# Antibody variants against a cupin domain-containing protein

The target is a cupin domain-containing protein: MPIIRLYTGDDGQSHIEELDLESHPELAALQSTTGIVFRRVEPGYFSDWHCAPRRQFVITLEGEVEIGLGDGTVHRFGPGHATLAEDLTGQGHTTRAVGDRPRLTATVPLDG

The starting antibody Fv, numbered sequentially along each chain: VH: EVQLVQSGAEVKKPGESLKISCKGSGYTFTDYWIGWVRQMPGKGLEWMGIIHAGESVIRYSPSFQGQVTISADKSITTAYLQWSSLKASDTAMYYCARSIGKSDPFEFGLWGQGTLVTVSS VL: DIVMTQTPLSSPVTLGQPASISCRSSQSLLLFDGGELLSWLQQRPGQPPRLLIYEASNRASGVPDRFSGSGAGTDFTLKISRVEAEDVGVYYCMQYVNTTPTFGGGTKVEIK

A model of the two together, with the target as the first chain:
């Protein structure tokens, strides 16, 4: 699924849930946002354990990312994927720009 | 108007308990994060912890974990900071602060007036 | 913990002249999908802190445009283009990249 949810479970760890439009009709409804920001980072850029800074969509336009979770798994996403990042507490996750192309993202903070 | 109003100054002795309050008004209390910040006399700012008033999700600074209790009462739109046994080193100004938005826990855009706590024998 | 170091400790400034305050962090404040997670706060004498800048460069509501923030990674700057009397106070940087915010030691701006 091209849309995933990154959230904090009851165990204090970040988890990934796939979102599809049939079971998540709120995705097809208008959502209030505070804006949009485009960012580019070079391959190899690494953010150690952290939580999402706010509820936001992160859309990958170019390049690839690896998201590391507390259970030791690593999840790779590329162009055409969107992450609803809402793991605002707990251990959080790691983020690594991978591949040989810079990662270009559109970040859309939610206003609610 | 949107505001945070804190309880008044406190003078206490070591070993006493204390619960100070931060009342939010003019907004939907249960939608926002409230953080607590300590400022010791003549010193800078220290983050103590944060609570989401609606979800009752609480996170403490490692330096304050086990030292204080953060809580909220939705029915009176009030957040609390509480000590079971005060020390002289707890003498400080204590601020509560609300997040700017509902989704941004650490962007503290609204501040209470502060509560001065003095602990001395 | 991420250590935040501010310079100078005191900045005496002539009215109408610019002021520049530096903040350096012990680690990068860049979250790959969250931006540069640094705020600037103002504390006027006898008052609570006031948010000036969030995400390194965004002015908070009601903050005059003579305040601007810039920087990336580990080096950040707050500028006041024309210091006014009401700008006297202590300015703090704060990082929030790892969900345990830490503050710089403060920079006192005063009129000489």
């Amino acid at each position: 699924m091209p849309i995933i949810r990154l959230y904090t479970g009851d165990d204090g760890q970040s988890h990934i849930e796939e979102l599809d439009l049939e079971s998540h009709p709120e995705l097809a409804a208008l959502q209030s946002t505070t804006g949009i920001v485009f960012r580019r980072v070079e391959p190899g850029y690494f953010s150690d354990w952290h939580c999402a800074p706010r509820r936001q969509f992160v859309i990958t336009l170019e390049g690839e990312v690896e998201i590391g979770l507390g259970d030791g798994t690593v999840h790779r996403f590329g162009p055409g994927h969107a992450t609803l990042a809402e793991d605002l507490t707990g251990q959080g996750h790691t983020t690594r720009a991978v591949g040989d192309r810079p990662r270009l993202t559109a970040t859309v903070p939610l206003d609610g | 108007e949107v505001q945070l109003v804190q309880s008044g100054a406190e003078v206490k002795k070591p070993g006493e308990s204390l619960k100070i309050s931060c009342k939010g008004s003019g907004y939907t209390f249960t939608d926002y994060w409230i953080g607590w910040v300590r400022q010791m006399p003549g010193k800078g700012l220290e983050w103590m912890g944060i609570i989401h008033a609606g979800e009752s999700v609480i996170r403490y600074s490692p330096s304050f974990q086990g030292q204080v209790t953060i809580s909220a009462d939705k029915s009176i739109t009030t957040a609390y900071l509480q000590w079971s046994s005060l020390k002289a080193s707890d003498t400080a100004m204590y601020y509560c602060a609300r997040s700017i938005g509902k989704s941004d826990p650490f962007e503290f855009g609204l501040w209470g007036q502060g509560t001065l706590v003095t602990v001395s024998s | 913990d991420i250590v935040m170091t501010q310079t100078p400790l005191s900045s005496p400034v002539t009215l109408g002249q610019p002021a520049s305050i530096s903040c350096r962090s012990s680690q990068s404040l860049l979250l790959f999908d969250g931006g540069e997670l640094l705020s600037w706060l103002q504390q006027r004498p006898g008052q609570p802190p006031r948010l000036l800048i969030y995400e390194a460069s965004n002015r908070a509501s009601g903050v005059p445009d003579r305040f601007s923030g810039s920087g990336a990674g580990t080096d950040f700057t707050l500028k006041i283009s024309r210091v006014e009397a009401e700008d006297v106070g202590v300015y703090y940087c704060m990082q929030y990249v790892n969900t345990t915010p830490t503050f710089g030691g403060g920079t006192k701006v005063e009129i000489k």

All structures and binding effects described here come from computation, not from measurement.

1. What happens with valine in place of VH Pro105 and serine in place of VL Phe32? Predicted affinity increases, and this variant becomes the template for the next round. In CDR-H3, Pro105 only grazes target Pro53 and Arg54, whereas valine rests against target Leu88. In CDR-L1, serine keeps the ring's contacts with target Val41 and Tyr45, gives up Arg103 and adds a backbone hydrogen bond to Tyr45. Elsewhere, VH Arg59 meets target Thr89, and VH Asp104 loses its packing against target Arg54. Neither mutation can be credited alone.

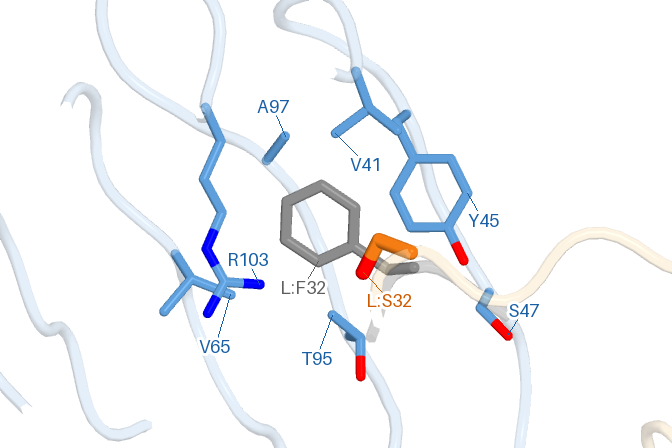
Serine in place of VL Phe32 near target Val41, Tyr45 and Arg103, with the old side chain gray, the new one orange and target residues blue. In every panel, a dashed line is a polar contact in that particular model; only those that persist from model to model count as bonds in the text.

2. What does proline in place of VL Asp33 do? The variant is expected to be a far weaker binder, so the template stays. Aspartate lies against target Val58 and makes a backbone hydrogen bond to target Gln56. Proline cannot be placed reliably, so its contacts are unknown, but its rigid ring and missing amide hydrogen may disrupt this stretch of CDR-L1.

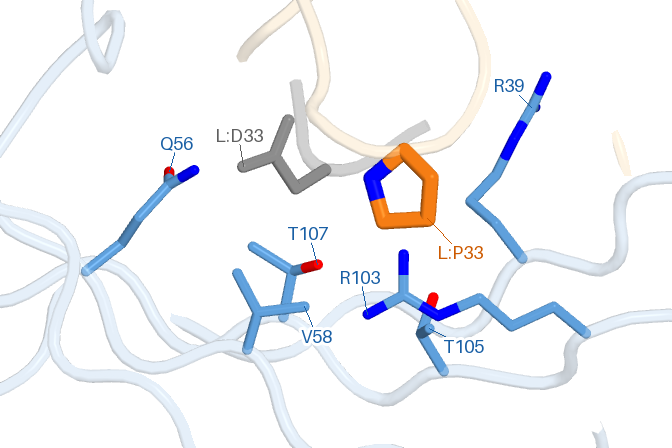
Proline in place of VL Asp33, with target Gln56, Val58 and Arg103.

3. How does the design fare with glutamate in place of VL Ser32 and glutamine in place of VL Glu55? It is predicted to bind more weakly, and neither mutation is kept. Glu32 adds a salt bridge to target Arg103 and a backbone hydrogen bond to target Arg39. In CDR-L2, however, neutral Gln55 forfeits the salt bridge to target Arg54, and VH Arg59 also leaves target Thr89. Either mutation could be responsible.

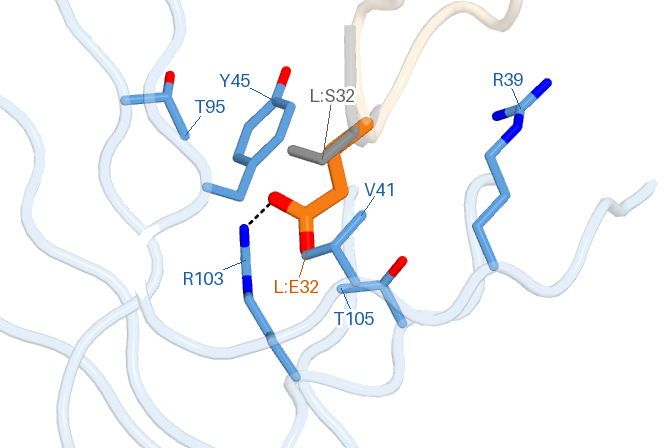
Glutamate in place of VL Ser32, beside target Arg39, Tyr45 and Arg103.

4. What follows from glutamine in place of VH Asp104? Predicted affinity is essentially unchanged, and the template keeps aspartate. Its salt bridge to target Arg54 gives way to glancing contact with Arg54 and Leu110. That bridge may be dispensable because VH Glu107 and VL Glu55 pair with the same arginine.

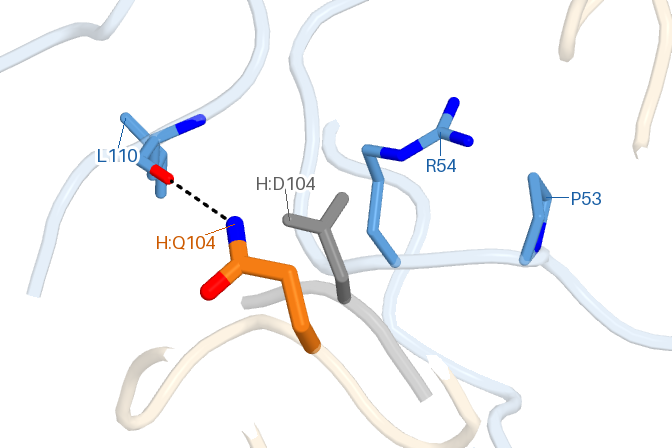
Glutamine in place of VH Asp104, near target Pro53, Arg54 and Leu110.

5. What about histidine in place of VL Asp33? Predicted affinity decreases, so aspartate stays. Histidine retains the contacts with target Gln56 and Val58, reaches Thr95, and both touches and hydrogen-bonds to His50. These added contacts do not explain the loss, though a small acid may better suit a site near target Arg39 and Arg103.

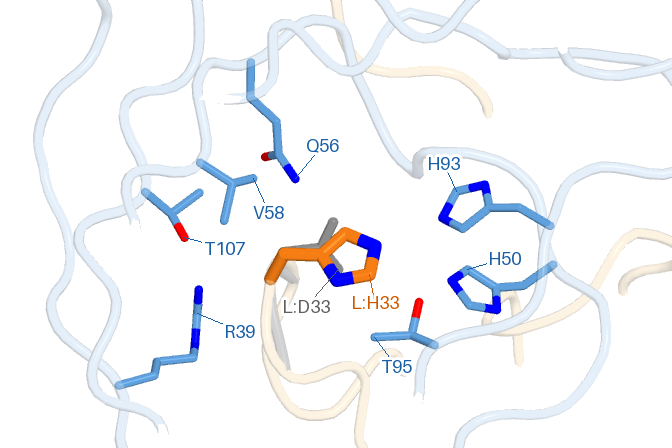
Histidine in place of VL Asp33, among target His50, Gln56, Val58 and Thr95.

6. How does phenylalanine in place of VL Leu30 affect the design? It is predicted to bind much more tightly and becomes the template. Leucine contacts only target Tyr45, through packing and a backbone hydrogen bond. Phenylalanine loses that bond but spreads across target Arg39, Val41 and Tyr45. Its broad ring probably covers this strand surface more fully.

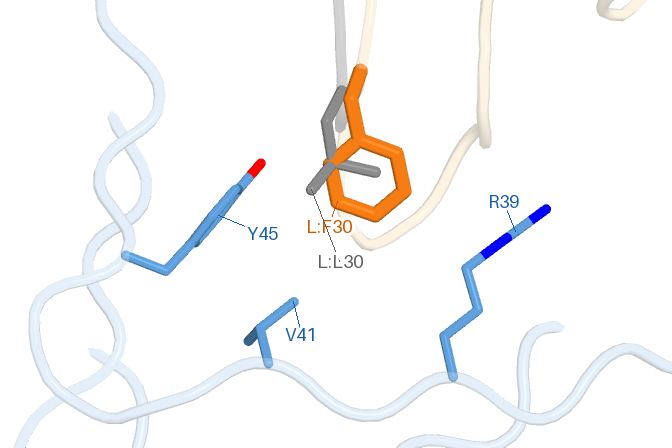
Phenylalanine in place of VL Leu30, with target Arg39, Val41 and Tyr45.

7. What comes of phenylalanine in place of VH Val105 together with tryptophan in place of VH Glu107? A weaker binder is expected, and both mutations are dropped. Phenylalanine sits against target Leu88 just as valine does, while tryptophan trades a salt bridge with target Arg54 for marginal contact. VL Thr99 gains contact with target Cys51. The lost charge pair is a plausible cause, but this round does not isolate it.

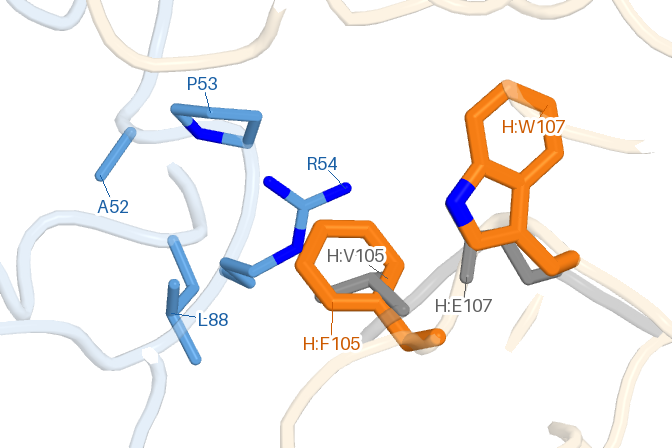
Phenylalanine in place of VH Val105 and tryptophan in place of VH Glu107, near target Arg54 and Leu88.

8. What is the effect of serine in place of VL Gly34? Predicted affinity increases, and serine joins the template. Glycine hardly engages the target, whereas serine lies against target Pro53, hydrogen-bonds to Gln56 and makes a backbone hydrogen bond to Arg39. Next door, VL Asp33 loses a hydrogen bond to target Gln56 but gains a backbone bond to Arg39 and a salt bridge to Arg103. VL Leu31 leaves target Pro53, whose backbone now bonds with that of VH Val105. A small polar side chain seems to help seat the loop.

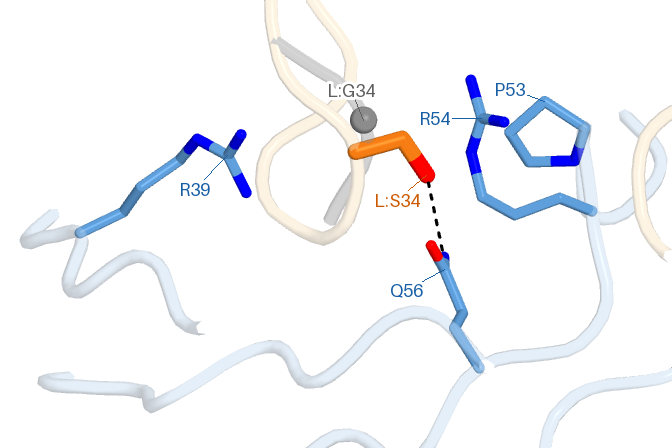
Serine in place of VL Gly34, beside target Arg39, Pro53 and Gln56.

9. What does glutamate in place of VL Ser32 do on its own? The design is predicted to bind more weakly, leaving the template as it is. Glutamate keeps serine's contacts and adds a salt bridge to target Arg103 and a hydrogen bond to Thr105. Meanwhile, VL Asp33 loses its links to target Arg103 and Arg39, suggesting that the neighboring acids compete for one partner.

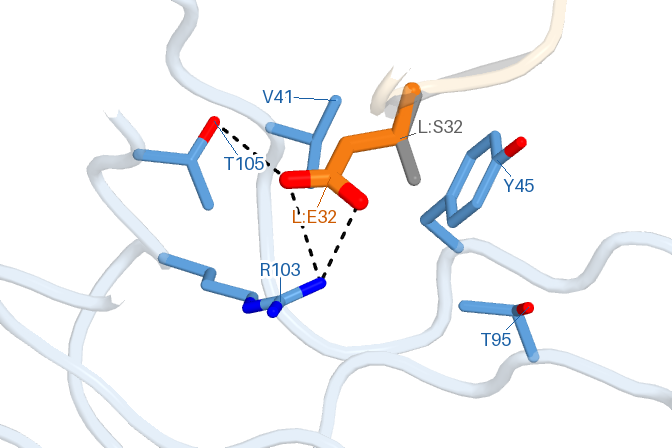
Glutamate in place of VL Ser32, with target Tyr45, Arg103 and Thr105.

10. How about glycine in place of VL Ser32? Predicted affinity decreases, and serine is retained. The backbone hydrogen bond to target Tyr45 survives, but packing against Val41 and Tyr45 disappears. VL Asp33 also loses its bonds to target Gln56 and Arg103, perhaps because glycine loosens the loop.

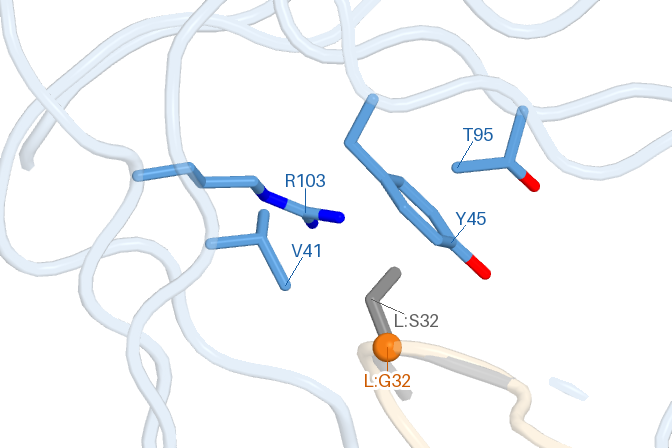
Glycine in place of VL Ser32, near target Val41 and Tyr45.

11. What happens with glutamate in place of VL Ser34? This is expected to be a much weaker binder and is set aside. Glutamate makes the same kinds of contact as serine with target Arg39, Pro53 and Gln56, while VL Asp33 loses its backbone bond to Gln56. That hardly explains so large a drop; the site may lack room for a long, charged side chain.

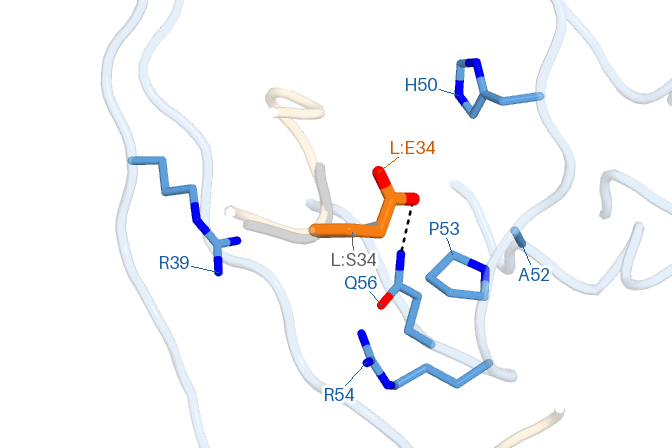
Glutamate in place of VL Ser34, among target Arg39, Pro53 and Gln56.

12. How do histidine in place of VL Phe30 and alanine in place of VL Ser32 fare together? Predicted affinity decreases, so neither is carried forward. Histidine keeps target Tyr45, adding a backbone hydrogen bond there, but loses Arg39 and Val41. Alanine preserves serine's contacts. Backbone bonds from VH Val105 to target Pro53 and from VL Asp33 to target Gln56 also vanish. Reduced coverage at VL position 30 may matter, though alanine could contribute.

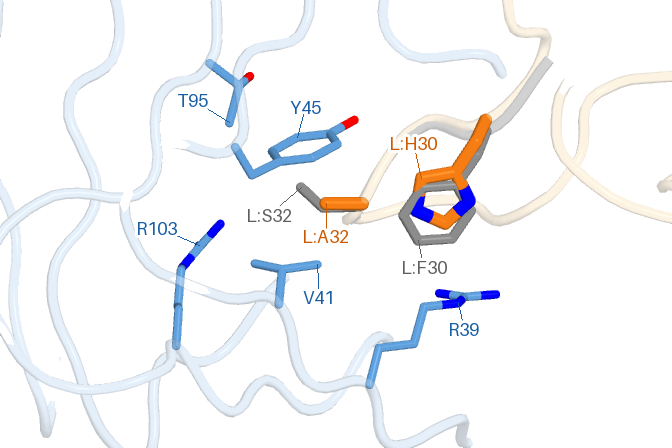
Histidine in place of VL Phe30 and alanine in place of VL Ser32, with target Arg39, Val41 and Tyr45.

13. What results from tyrosine in place of VL Leu31 and glutamine in place of VL Ser32? The variant is predicted to bind more weakly, and the template stands. Tyrosine keeps target His50 and adds Ser47. Glutamine extends serine's contacts with hydrogen bonds to target Arg39, Arg103 and Thr105. The richer network does not account for the outcome, and the two mutations' effects cannot be separated.

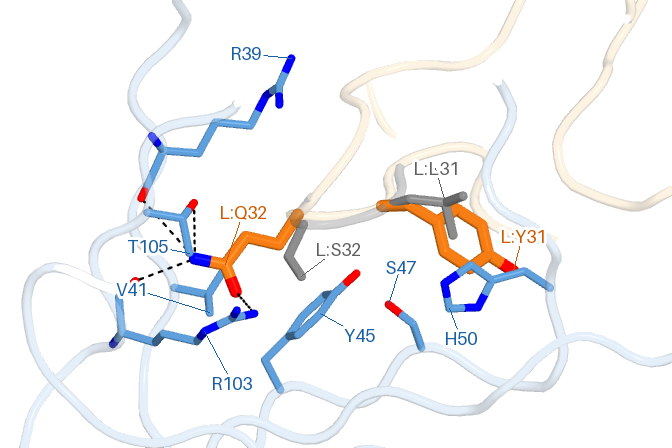
Tyrosine in place of VL Leu31 and glutamine in place of VL Ser32, near target Ser47, His50 and Arg103.

14. What does histidine in place of VL Thr99 do? The design is expected to bind about as tightly as before, and threonine stays. In CDR-L3, threonine touches target Cys51, and histidine reaches His50 as well, apparently to little effect.

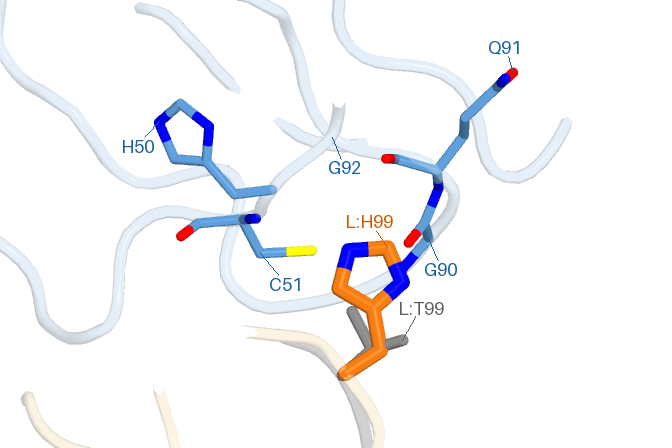
Histidine in place of VL Thr99, beside target His50 and Cys51.

The best design overall is the template from round 8, with VH Val105 and VL Phe30, Ser32 and Ser34. It has a confidently modelled interface and is predicted to bind far more tightly than the start.

Its sequence: VH: EVQLVQSGAEVKKPGESLKISCKGSGYTFTDYWIGWVRQMPGKGLEWMGIIHAGESVIRYSPSFQGQVTISADKSITTAYLQWSSLKASDTAMYYCARSIGKSDVFEFGLWGQGTLVTVSS VL: DIVMTQTPLSSPVTLGQPASISCRSSQSLFLSDSGELLSWLQQRPGQPPRLLIYEASNRASGVPDRFSGSGAGTDFTLKISRVEAEDVGVYYCMQYVNTTPTFGGGTKVEIK

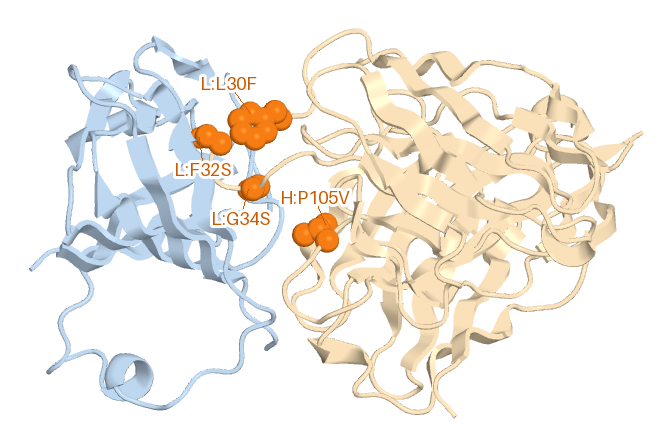
The final complex, with the target pale blue, the antibody pale orange and side chains that differ from the start as orange spheres.

What does this target want from a binder? In CDR-L1, the predictions favor a nonpolar aromatic ring at VL 30 over target Arg39, Val41 and Tyr45. They also favor small, polar serines at VL 32 and 34 flanking VL Asp33, which pairs with target Arg103. Around target Arg54, they support keeping the acids VH Glu107 and VL Glu55, and near target Leu88 a valine at VH 105, although these three positions change only in paired mutations. The unvaried VH Ser103 adds backbone hydrogen bonds, while VH Trp33 and Val57 cover target Thr89. VH 104 and VL 99 tolerate the replacements tried.

The predictions most strongly disfavor proline at VL 33 and glutamate at VL 34, followed by histidine at VL 33 and glutamate or glycine at VL 32. Extra contacts alone do not ensure higher predicted affinity, especially when they cost a neighboring residue its own.